Student: On this S24 family peptidase from Rhodocytophaga, one helical aspartate stands out, meeting the antibody Fv with both side chain and backbone. What surrounds it?

The target is: MKANLIYSDEQVIFITNDTAMMPQLMPGSMLAGQYIETYSWTSQCNGVYAIILDSGLVLIRRIKENELLNKGLLKLHSDNPSHEPQTIMADDIHSMYSIDEILKQAVI

The starting Fv is: VH: EVKLVESGGGLVQPGGSRKLSCAASGFTFSDYNMAWVRQAPGKGPEWVAFILWDGGLTYYADTVTGRFTISRENAKNTLYLEMSSLRSEDTAMYYCARDLSREKLSLRIAYWGQGTSVTVSS VL: DVVMTQTPLSLPVSLGDQASISCRSSQSFDEEQASRVIHWYLQKPGQSPKLLIYKLSNRFSGVPDRFSGSGSGTDFTLKISRVEAEDLGVYFCSQSNFLYQTFGGGTKLEIK

Tutor: Every structure and binding outcome we discuss is computed, not measured. Numbering each chain sequentially, that is target D91. It forms a salt bridge with heavy R108, while heavy K104 hydrogen-bonds to the backbone of target D91 and I93 and pairs with target D54. Heavy L52, W53 and L105 cover the patch around target T38, Y39 and W41. Light R36 meets target M89 and D92, and light F98 lies against target L68, L69, G72 and A90. This design is our reference until a better one replaces it.

Student: What happens with heavy L52→F, G56→L and R108→T?

Tutor: Predicted binding is much weaker. In the reference, heavy L52 rests on target T38 and Y39, heavy G56 grazes Y39, and heavy R108 pairs with target D91. The variant has no reliable placement, so I cannot separate the effects of added bulk and lost charge.

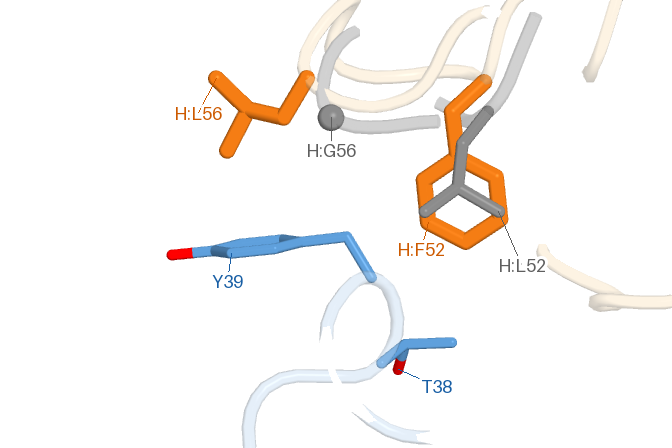
Heavy L52→F and G56→L by target T38 and Y39, with old side chains gray, new ones orange and target residues blue. These views use one predicted model apiece and draw its polar contacts as dashes; a bond that most other predictions lack is treated as absent in the text.

Student: And light R36→H with F98→Y?

Tutor: Predicted binding is essentially unchanged, so the reference stays. Light H36 keeps target M89, touches D91 and replaces the D92 salt bridge with a hydrogen bond. Light Y98 loses the phenylalanine's packing and only brushes target G72. A new salt bridge from light K55 to target D91 may compensate.

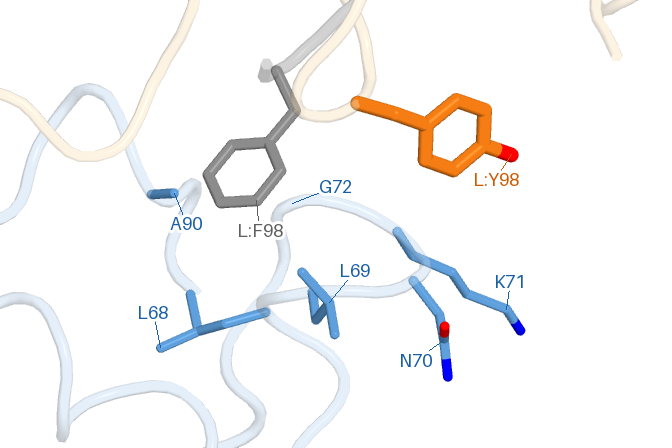
Light F98→Y beside target L68 through G72 and A90.

Student: What about heavy G56→L with K104→H?

Tutor: That design is predicted to bind far worse, and its pose is uncertain. Histidine is shorter than lysine and mostly neutral, so it plausibly cannot link target D54 with the backbone of D91 and I93. The leucine edit near target Y39 could also contribute.

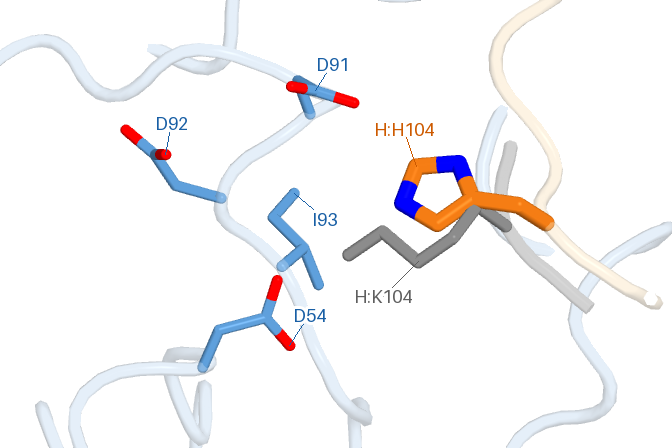
Heavy K104→H with target D54, D91, D92 and I93.

Student: Suppose the edits are heavy L52→V, G56→L and R108→T.

Tutor: Predicted binding is reduced. Heavy L56 gains packing against target Y39, but heavy V52 loses target T38 and Y39, heavy W53 leaves T38, and heavy T108 gives up the bridge to target D91. Only heavy position 52 differs from the first variant, so valine seems less disruptive there than phenylalanine.

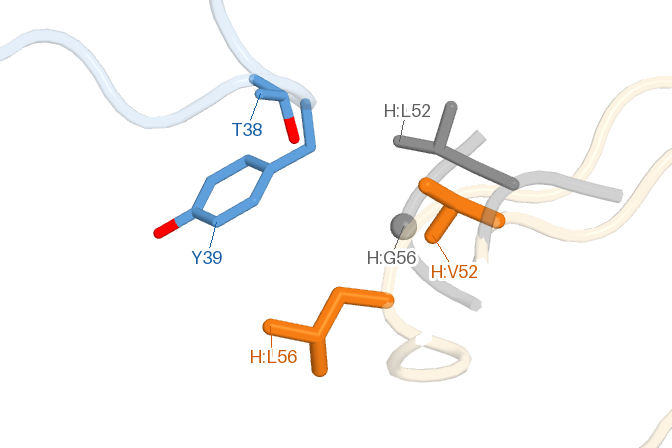
Heavy L52→V and G56→L near target T38 and Y39.

Student: How does heavy L105→F fare with light R36→F and F98→L?

Tutor: Predicted binding is sharply reduced, with no dependable pose. These edits alter heavy L105's fit against target T38 and W41, remove the charge facing target D92, and reshape the contact with target L68 and L69. Any of them could be responsible.

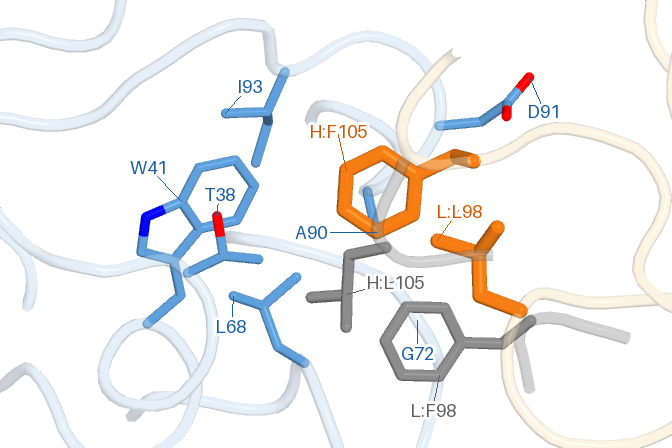
Light F98→L and heavy L105→F, overlaid on the reference pose, near target T38, W41, L68 and A90.

Student: What of heavy G56→L with light Q33→Y?

Tutor: Predicted binding is stronger, and this becomes the reference. Heavy L56 lies against target Y39, which glycine hardly reaches. Light Y33 settles on target M89, whereas glutamine has no steady partner, and light F98 adds target T42. Burying more nonpolar surface probably helps, though neither edit is isolated. Since heavy L56 is tolerated here, heavy K104→H looks the likelier cause of that earlier loss.

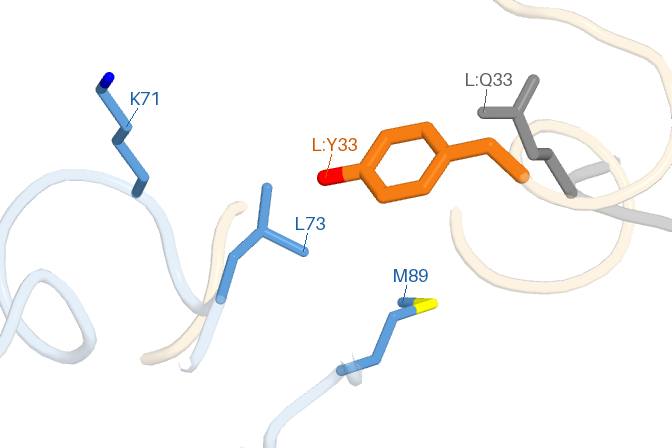
Light Q33→Y with target K71, L73 and M89.

Student: What does heavy D54→Y do alone?

Tutor: It makes predicted binding far weaker. The antibody's aspartate only skims target Y39, and the variant cannot be placed reliably. A large ring may not fit this CDR-H2 position, but the contacts do not explain so large a loss.

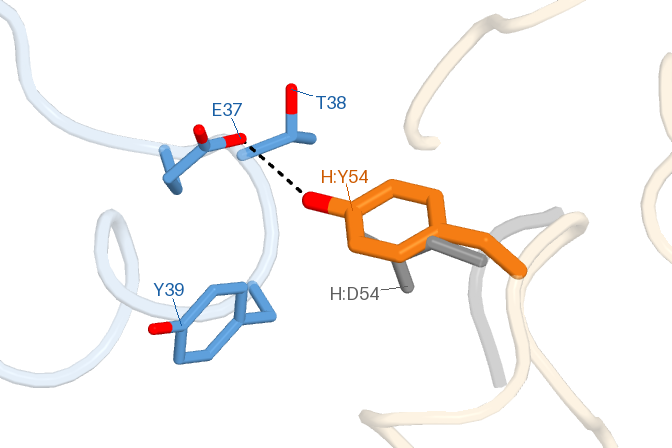
Heavy D54→Y beside target E37, T38 and Y39.

Student: And heavy L57→F and L105→M with light Y33→V?

Tutor: This is predicted to bind much worse, and no clear pose emerges. All these positions supply packing in the reference: heavy L57 on target Y39, heavy L105 on target T38 and W41, and light Y33 on target M89. The replacements are hydrophobic too, which suggests that shape matters.

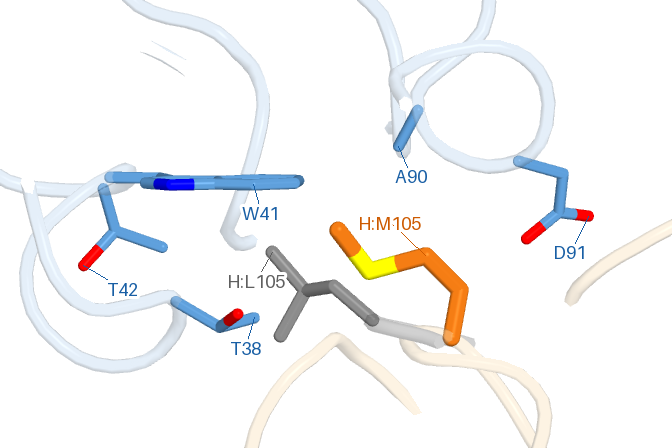
Heavy L105→M among target T38, W41, T42, A90 and D91.

Student: How about heavy L52→V and L57→M with light K55→S?

Tutor: Predicted binding is greatly reduced, leaving no trustworthy pose. Both leucines normally meet target Y39, while light K55 lies at the edge of target D91. Disturbed packing around that tyrosine is one possible cause.

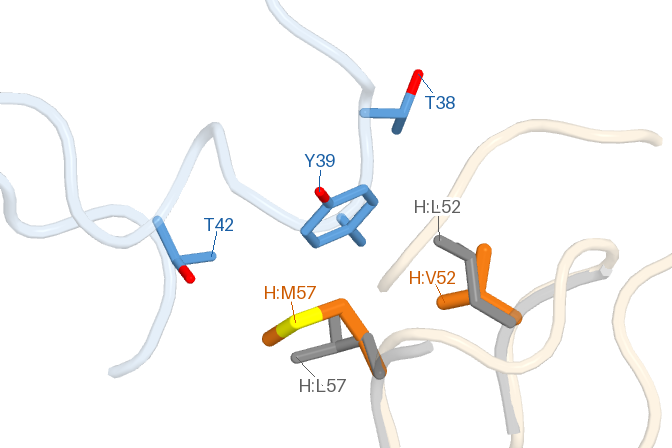
Heavy L57→M and L52→V, overlaid on the reference pose, with target T38, Y39 and T42.

Student: What follows from heavy Y59→F and L105→G?

Tutor: Much weaker predicted binding. Heavy G105 abandons target T38 and W41, and heavy F59 meets T38 instead of target L69. The antibody shifts, pulling heavy L52 and W53 off their patch, while light Q27 and Y33 find contacts along target L69 to K71. Losing the leucine may remove an anchor, though the lost hydroxyl could matter too.

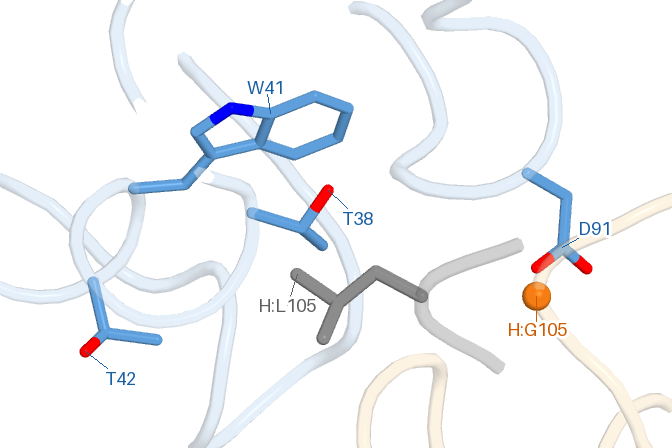
Heavy L105→G with target T38, W41, T42 and D91.

Student: And light F98→G alone?

Tutor: Predicted binding is improved, giving a new reference. The ring's packing disappears, and glycine only skirts target L68 through G72. However, light L99 now rests on target L69 and forms a backbone-to-backbone hydrogen bond with it, and heavy L105 reaches target L68. Removing the side chain apparently lets CDR-L3 approach closely enough for the main chains to pair.

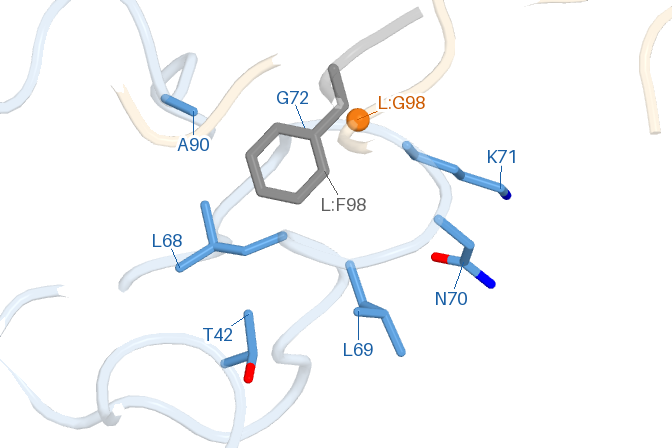
Light F98→G by target T42, L68 through G72 and A90.

Student: What about heavy R108→G?

Tutor: Predicted binding stays about level, and the edit is not kept. The arginine's bridge to target D91 goes, but light K55 forms one instead, and light N97 gains a backbone hydrogen bond with target G72. The aspartate seems able to accept either positive partner.

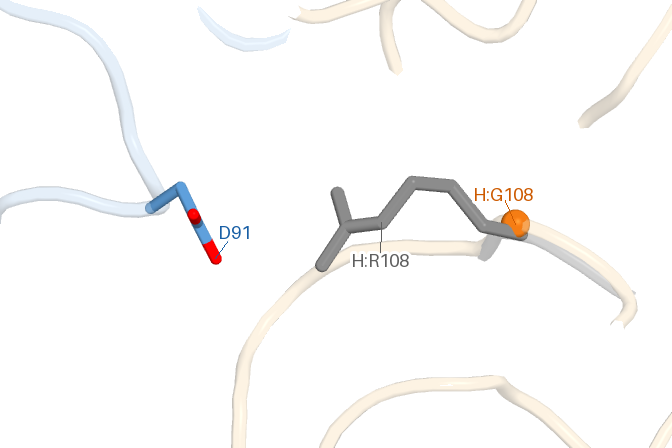
Heavy R108→G next to target D91.

Student: How does light G98→D fare?

Tutor: It is predicted to bind far worse, with no settled pose. The glycine sits right alongside target L68 through G72. Aspartate probably crowds that approach and buries a charge without a partner.

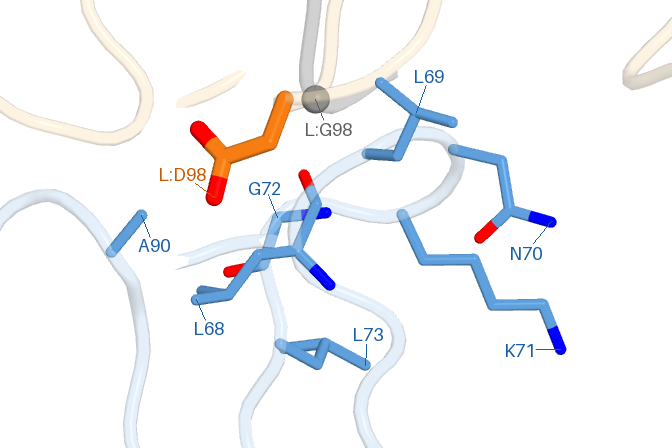
Light G98→D, overlaid on the reference pose, with target L68 through L73 and A90.

Student: What about heavy S106→G with light A34→I and N97→S?

Tutor: This design is predicted to bind better and becomes the reference. The edited positions explain little: heavy G106 loses a faint touch on target D91, light position 34 has no steady contact either way, and light S97 brushes target L69 to K71 as asparagine does. Elsewhere, heavy L105 gains target A90 and light K55 bridges to target D91, so the benefit may come from how the loops settle.

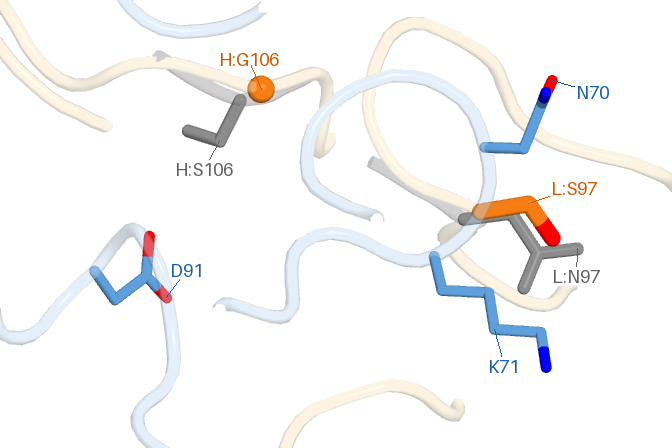
Light N97→S and heavy S106→G with target N70, K71 and D91.

Student: And heavy R108→Y with light S97→T and Y100→F?

Tutor: Predicted binding is far weaker. Heavy Y108 cannot keep the salt bridge to target D91, and light F100 largely leaves target N70, although light T97 now presses on target K71. The pose moves, costing light L99 its backbone bond, heavy W53 its contact with target T38, and heavy L105 its contact with target A90. Since heavy R108→G is tolerated, lost charge alone is an unlikely explanation.

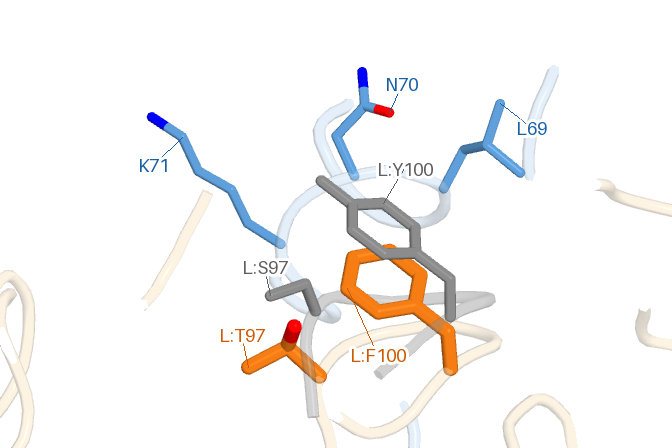
Light S97→T and Y100→F beside target L69, N70 and K71.

Student: What does light V37→L do?

Tutor: It leaves predicted binding about the same, so the reference stands. Leucine sits against target M89, which valine scarcely reaches. Light Y33 and R36 already cover that methionine, so perhaps there is little left to gain.

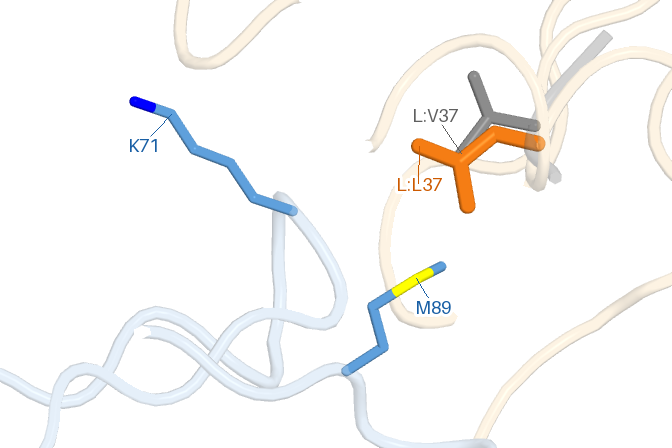
Light V37→L near target K71 and M89.

Student: Which design is best overall?

Tutor: The one carrying heavy G56→L and S106→G with light Q33→Y, A34→I, N97→S and F98→G. It is predicted to bind far better than the start, and its interface is modelled with confidence.

Its sequence is: VH: EVKLVESGGGLVQPGGSRKLSCAASGFTFSDYNMAWVRQAPGKGPEWVAFILWDGLLTYYADTVTGRFTISRENAKNTLYLEMSSLRSEDTAMYYCARDLSREKLGLRIAYWGQGTSVTVSS VL: DVVMTQTPLSLPVSLGDQASISCRSSQSFDEEYISRVIHWYLQKPGQSPKLLIYKLSNRFSGVPDRFSGSGSGTDFTLKISRVEAEDLGVYFCSQSSGLYQTFGGGTKLEIK

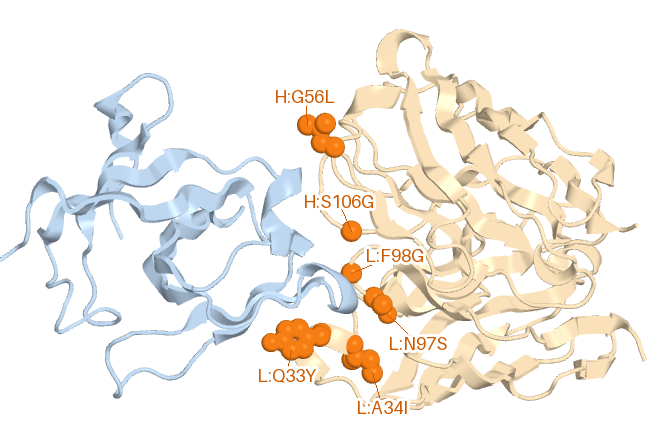
The whole final complex, with the target pale blue, the binder pale orange and side chains that differ from the start as orange spheres.

Student: So what does this target want from a binder?

Tutor: The predictions favor leucines at heavy 52, 56 and 57 around target Y39, heavy W53 on target T38, and heavy L105 against target T38, W41, L68 and A90. The best design also lays an aromatic ring, light Y33, across target L73, T87 and M89.

They favor positive partners for the acidic patch: heavy K104 for target D54, light R36 for target D92, and heavy R108 or light K55 for target D91, though each arginine appears replaceable. Glycine is preferred at light 98, with light L99 bonding to the backbone of target L69, while heavy Y59 and light Y100 meet target N70.

They argue against aspartate at light 98 and tyrosine at heavy 54. Replacing heavy L52, L57, K104 or L105 also looks risky, though that evidence comes only from combined edits.